# Mutating a minibinder against a RelE/ParE family toxin

The surface this binder covers is a stretch of β-sheet with its bordering loops and helical segments, presenting a mix of aromatic, aliphatic and charged side chains. It belongs to a RelE/ParE family toxin from an Actinomycetes type II toxin-antitoxin system. The 66-residue minibinder meets it with helices 1 and 3. All structures and binding effects here are computed, not measured.

Target sequence: MSPDWHWEYDPDHDHVAGGLPAHVVAEVERLAGQLVELANTGIDVSDLGNGPRPGGLRRMDAAGGWFYFLVAPRAPLIIVVRIVPPFDAL

Starting binder: HRFFYYDFFNKAMTEVERLYEQGKIEEAKKLLEKYIKIFKEKAKDFDGYKKYAKYLEDAYDMLFNQ

A model of the two together, with the target as the first chain:
Amino acid sequence: MSPDWHWEYDPDHDHVAGGLPAHVVAEVERLAGQLVELANTGIDVSDLGNGPRPGGLRRMDAAGGWFYFLVAPRAPLIIVVRIVPPFDAL
Amino acid sequence: HRFFYYDFFNKAMTEVERLYEQGKIEEAKKLLEKYIKIFKEKAKDFDGYKKYAKYLEDAYDMLFNQ
Repeated sequence: MSPDWHWEYDPDHDHVAGGLPAHVVAEVERLAGQLVELANTGIDVSDLGNGPRPGGLRRMDAAGGWFYFLVAPRAPLIIVVRIVPPFDAL
Repeated sequence: HRFFYYDFFNKAMTEVERLYEQGKIEEAKKLLEKYIKIFKEKAKDFDGYKKYAKYLEDAYDMLFNQ
């Protein structure tokens, strides 16, 4: 069976992405989707981005800011936890 | 109720990251150390803090121990 990775917001879209500039959210979602595509091809994505340990929180630059995510292989899921827009876009 | 833990985590990180982006690195570091201590202490009684205490520790390493 092919891997069936997805991504989601935790706790939900409104808490993580609500009220942020649309172009920032769009870029985060594009990158989360690219992580999913890579994982579905069998690439180990658990070390992409910056993070201090496997299974812990990771961050990736996006749209001049960054976002925090988890790689949860047992689910399997990419989980977007927090988006940090660039201060000048606030 | 179920979103309280996320909301507090989010508030804490917002305050820390604002200081960090302003170049107030030592203030950001001390503030995050304070929040880590609060979340870990609260986690002894309320399991909802455990996940976010770990996220704060990971963020500390990402921001200050690169």

Each mutation is made in the binder, on the running best, which at first is the starting design.

## T14Y

T14, in helix 1, hydrogen-bonds to target R82. Judged against the running best, T14Y confers essentially no change in predicted binding. The tyrosine only grazes R82, suggesting that this hydrogen bond is dispensable. T14 stays.

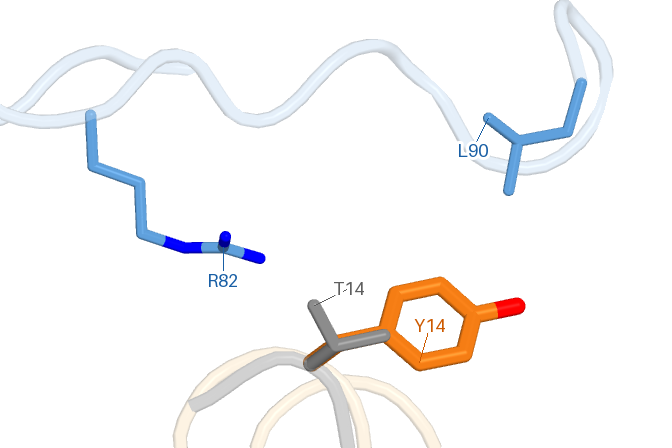
T14Y near target R82 and L90, with the old side chain gray, the new one orange and target residues blue. Dashes in these pictures mark polar contacts in a single prediction; the text follows the consensus of the predictions, so the two can differ.

## Y6E

Y6, in helix 1, rests against target P11, H15 and V81 and hydrogen-bonds to the V81 backbone. The Y6E mutant is expected to bind more weakly than the running best. Its placement is uncertain, but glutamate plausibly covers this largely nonpolar patch poorly.

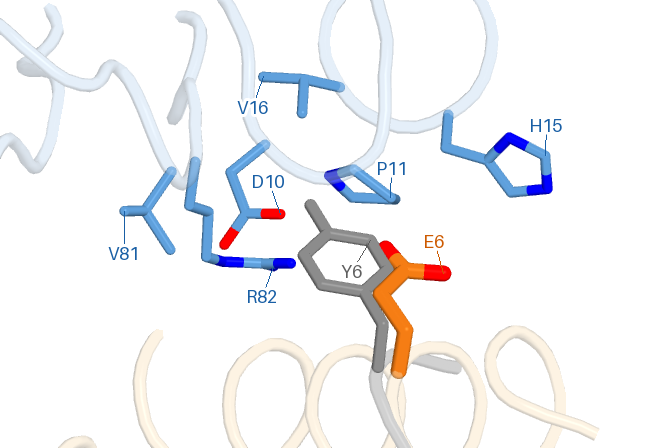
Y6E among target D10, P11, H15 and V81.

## E17P

E17, in helix 1, contacts target W66 and V84, hydrogen-bonds to Y68 and forms a salt bridge with R82. Computationally, the binder carrying E17P binds less favorably than the running best. No reliable binding geometry emerges. Proline cannot supply either polar interaction and may also distort the helix.

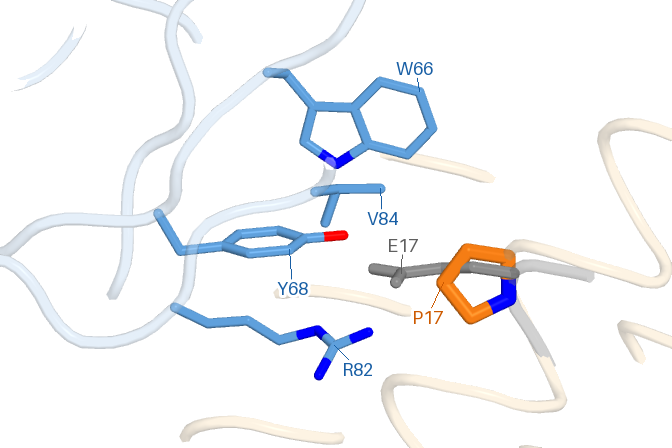
E17P laid onto the earlier design's pose, with target W66, Y68, R82 and V84.

## E21V

E21, farther along helix 1, lies against target W66 and F87. With E21V applied, predicted binding is greatly enhanced. Valine touches the same rings, so the gain probably comes from offering them a compact nonpolar side chain in place of a charge that is costly to shield from water. E21V is carried forward.

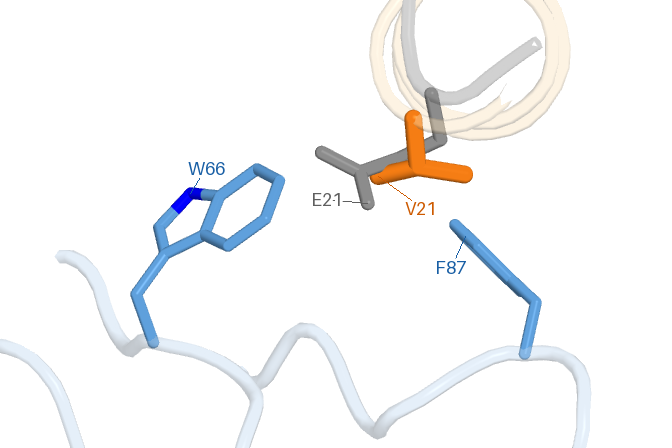
E21V beside target W66 and F87.

## M13I

M13, in helix 1, leans on target Y68 and R82. Judged against the running best, M13I confers sharply diminished predicted binding. The mutant cannot be placed reliably. Hydrophobicity alone seems insufficient here, and branched isoleucine may lack methionine's reach and flexibility.

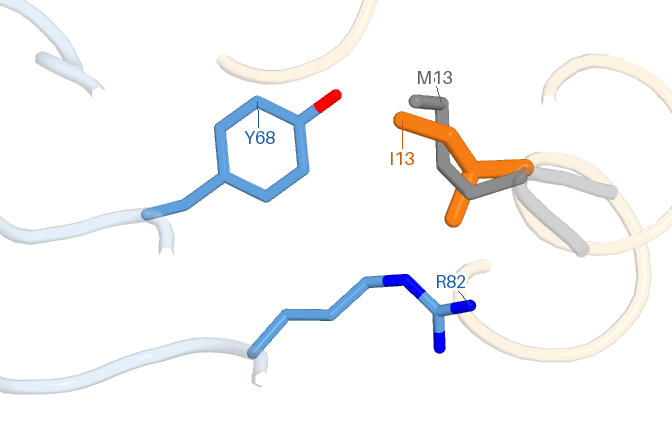
M13I beside target Y68 and R82.

## E17F

In the running best, E17 touches target W66, V84 and F87 while bonding to Y68 and R82. The E17F mutant is expected to bind far more weakly. The ring contacts target W66, Y68, R82 and V84, but the hydrogen bond and salt bridge are gone. Binder M13, R18 and V21 also lose contact with target Y68, F87 and W66, respectively, although binder M62 gains target P52. Lost polar bonds and disturbed packing probably both contribute.

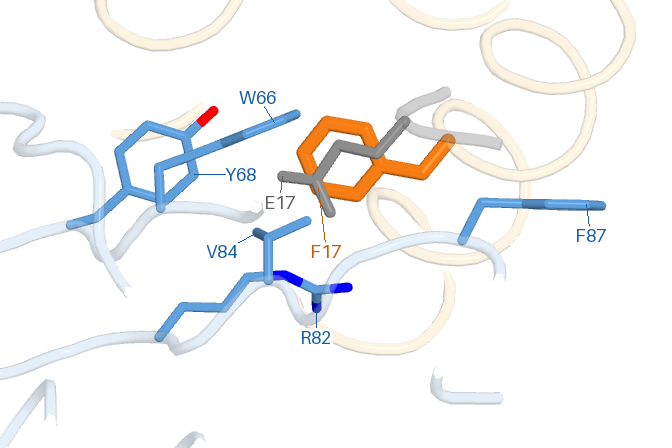
E17F among target W66, Y68, R82, V84 and F87.

## Y55L

Y55, in helix 3, covers target L57, L70 and V81. Computationally, the binder carrying Y55L binds much less favorably than the running best. Leucine keeps L57 and L70 but misses V81. Elsewhere, binder E17 trades packing against target F87 for Y68, and binder D58 loses target P52. Leucine seems too short to span this hydrophobic patch.

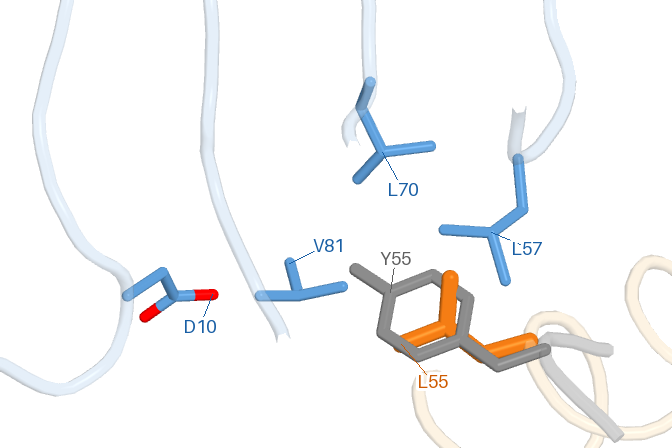
Y55L with target D10, L57, L70 and V81.

## M62E

M62, in helix 3, nestles among target N50, G51, L57, R58, R59 and Y68. With M62E applied, modelled binding is greatly reduced. Glutamate forms a salt bridge with R59 but otherwise touches only N50. The new charge pair apparently cannot repay the lost packing.

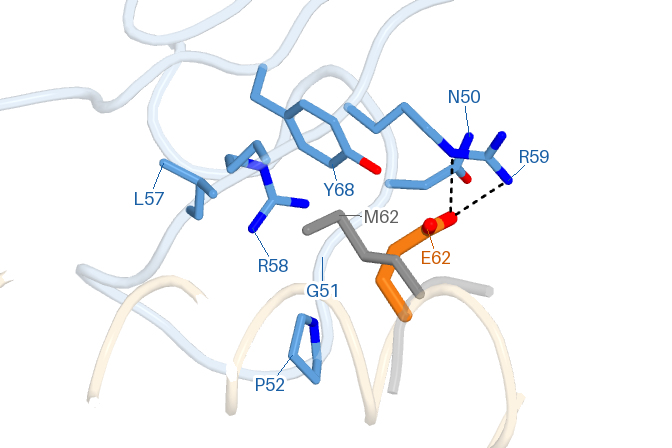
M62E among target N50, L57, R59 and Y68.

## Y6N

Y6 now contacts target P11 and H15 and keeps its hydrogen bond to the V81 backbone. Judged against the running best, Y6N confers diminished predicted binding. Asparagine reaches only P11 and is probably too small and polar to cover the patch.

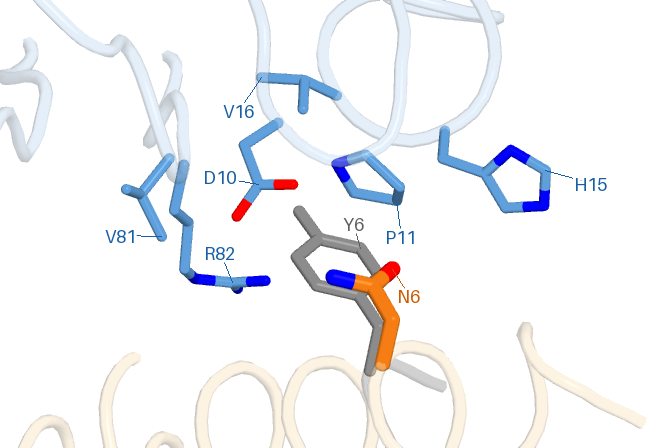
Y6N near target P11, H15 and V81.

## M13E

M13 still sits against target Y68 and R82. The M13E mutant is predicted to show far weaker binding than the running best. Its contacts cannot be assigned with confidence. Despite the nearby arginine, an acid appears to be a poor substitute for methionine's long nonpolar chain.

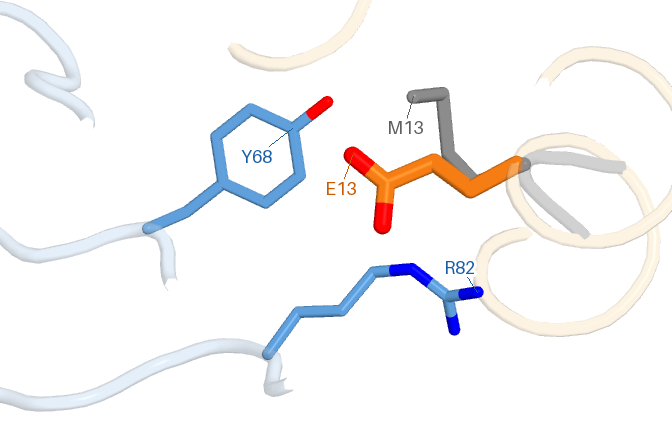
M13E superimposed on the earlier design's pose, with target Y68 and R82.

## V21R

V21 touches target W66 and F87. Computationally, the binder carrying V21R binds less favorably than the running best. Arginine keeps both rings, adds target P86 and hydrogen-bonds to the P85 backbone. Binder F9 gains target V81, but binder E17 and R18 both lose target F87. As with glutamate here, a charge beside the rings may cost more than its contacts return.

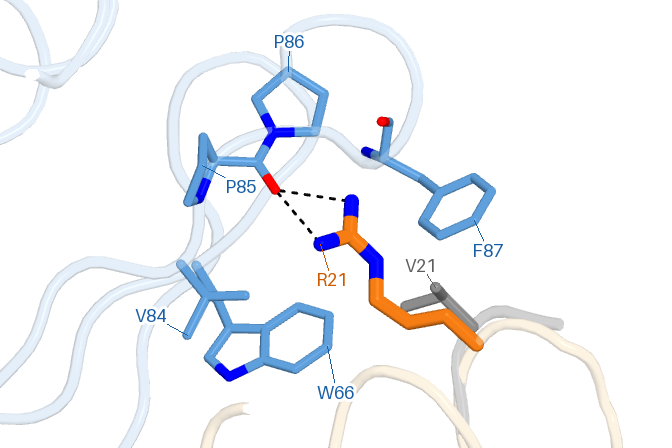
V21R with target W66, P85, P86 and F87.

## F8A

F8, in helix 1, makes no consistent contact with the target. With F8A applied, predicted binding is enhanced. Alanine makes none either, so the contacts do not explain the gain. F8A joins E21V in the running best.

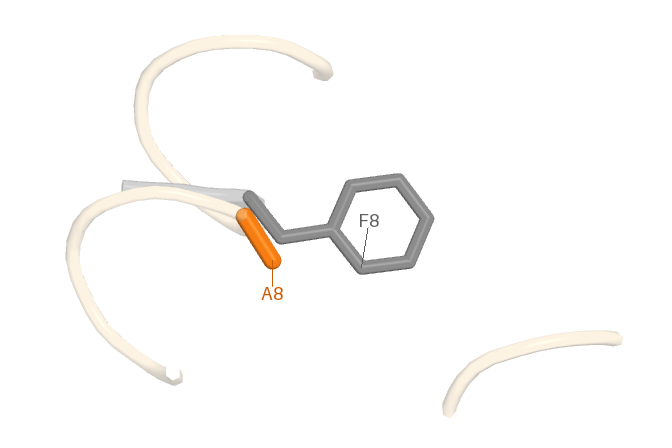
F8A, with no target residue close enough to be drawn.

## M13D

This mutation replaces the methionine lying against target Y68 and R82 with aspartate. Judged against the running best, M13D confers greatly diminished predicted binding. The bound arrangement is uncertain. Like isoleucine and glutamate, aspartate probably fails to reproduce methionine's combination of reach and nonpolar character.

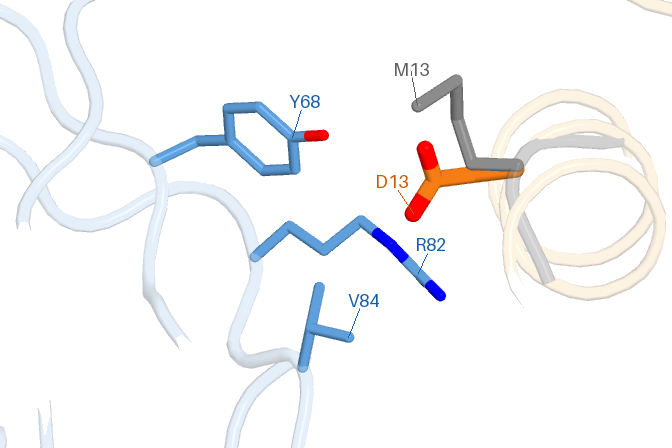
M13D overlaid on the earlier design's pose, with target Y68, R82 and V84.

## D58I

D58, in helix 3, touches target P52 and L57, forms a salt bridge with R53 and hydrogen-bonds to the L57 backbone. The D58I mutant is expected to bind much more weakly than the running best. Isoleucine keeps the packing but neither polar bond, and binder M13 loses target Y68. This target loop seems to need a polar partner.

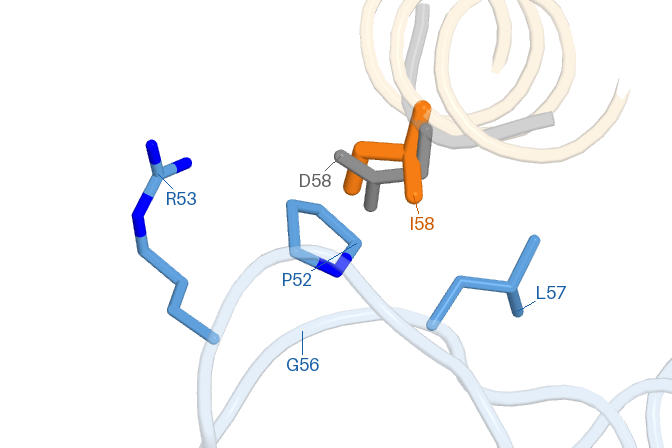
D58I beside target P52, R53, G56 and L57.

## D7E

D7, in helix 1, only brushes target H15. Computationally, the binder carrying D7E binds far less favorably than the running best. Glutamate has the same charge and the same marginal contact, leaving this large effect unexplained.

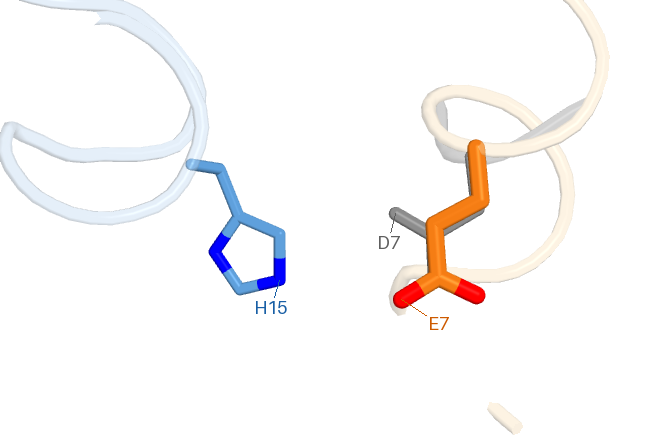
D7E near target H15.

## M62I

M62 remains in contact with target N50, G51, L57, R58, R59 and Y68. With M62I applied, predicted binding is greatly enhanced. Isoleucine exchanges N50 for P52 and keeps the rest, while binder N10 loses its backbone hydrogen bond to target R82. A less flexible hydrophobic side chain may fit this loop more snugly. M62I is carried forward.

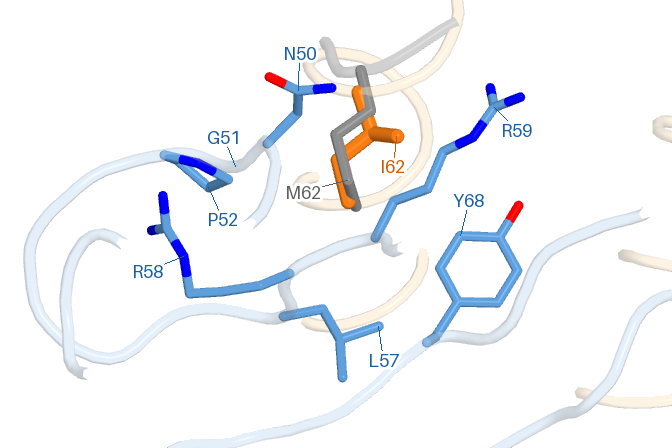
M62I among target N50, G51, P52, L57, R58, R59 and Y68.

## Y6L

Y6 still touches target P11 and H15 and bonds to the V81 backbone. Judged against the running best, Y6L confers no appreciable change in predicted binding. Leucine keeps P11 and H15 without the hydrogen bond. Together with Y6E and Y6N, this suggests that nonpolar coverage matters more than the hydroxyl. Y6 stays.

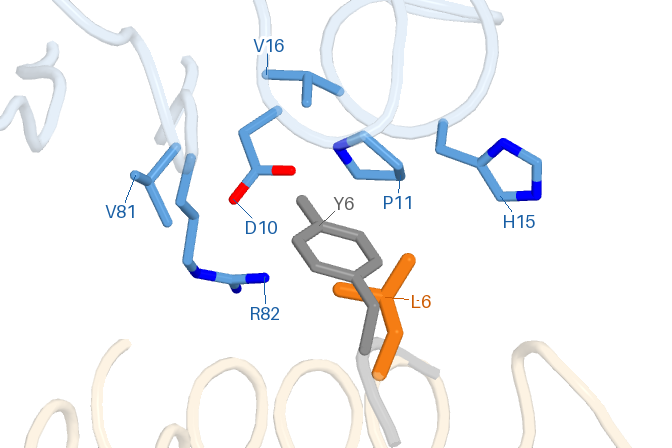
Y6L near target P11, H15 and V81.

## The final design: F8A, E21V and M62I

The overall best carries F8A, E21V and M62I. It is predicted to bind far better than the starting design, and its interface is modelled with confidence.

Final binder: HRFFYYDAFNKAMTEVERLYVQGKIEEAKKLLEKYIKIFKEKAKDFDGYKKYAKYLEDAYDILFNQ

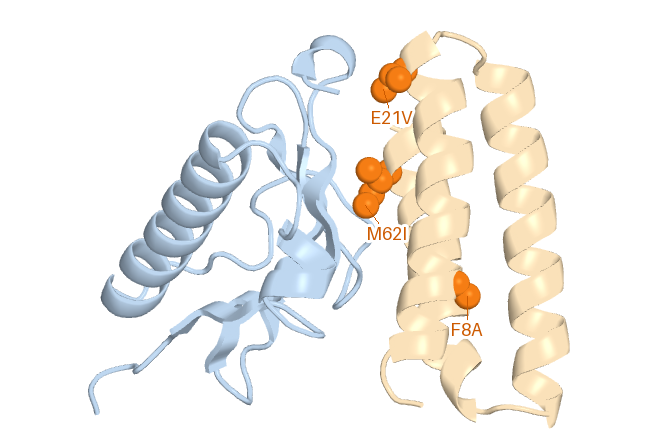
The final complex, with the target pale blue, the binder pale orange and side chains that differ from the start as orange spheres.

## What this target wants from a binder

On helix 1, the predictions favor a compact hydrophobe such as valine at position 21, against target W66 and F87. They favor glutamate at 17, bonding to target Y68 and R82, and methionine at 13, resting on the same pair. Position 6 accepts tyrosine or leucine over target P11 and H15, and position 14 tolerates tyrosine in place of threonine.

On helix 3, they favor tyrosine at 55, spanning target L57, L70 and V81, and isoleucine at 62, between the target's P52 loop and Y68. Aspartate is preferred at 58. In the final model it keeps its hydrogen bond to the target L57 backbone, though not its salt bridge with R53.

The predictions argue against charge at 21, acids at 6, 13 or 62, asparagine at 6, leucine at 55, and nonpolar replacements for the acids at 17 and 58. Hydrophobic shape appears to need matching site by site, since replacing methionine with isoleucine is strongly favored at 62 and strongly disfavored at 13. Aspartate over glutamate at 7 and alanine over phenylalanine at 8 are also favored, for reasons the contacts do not reveal.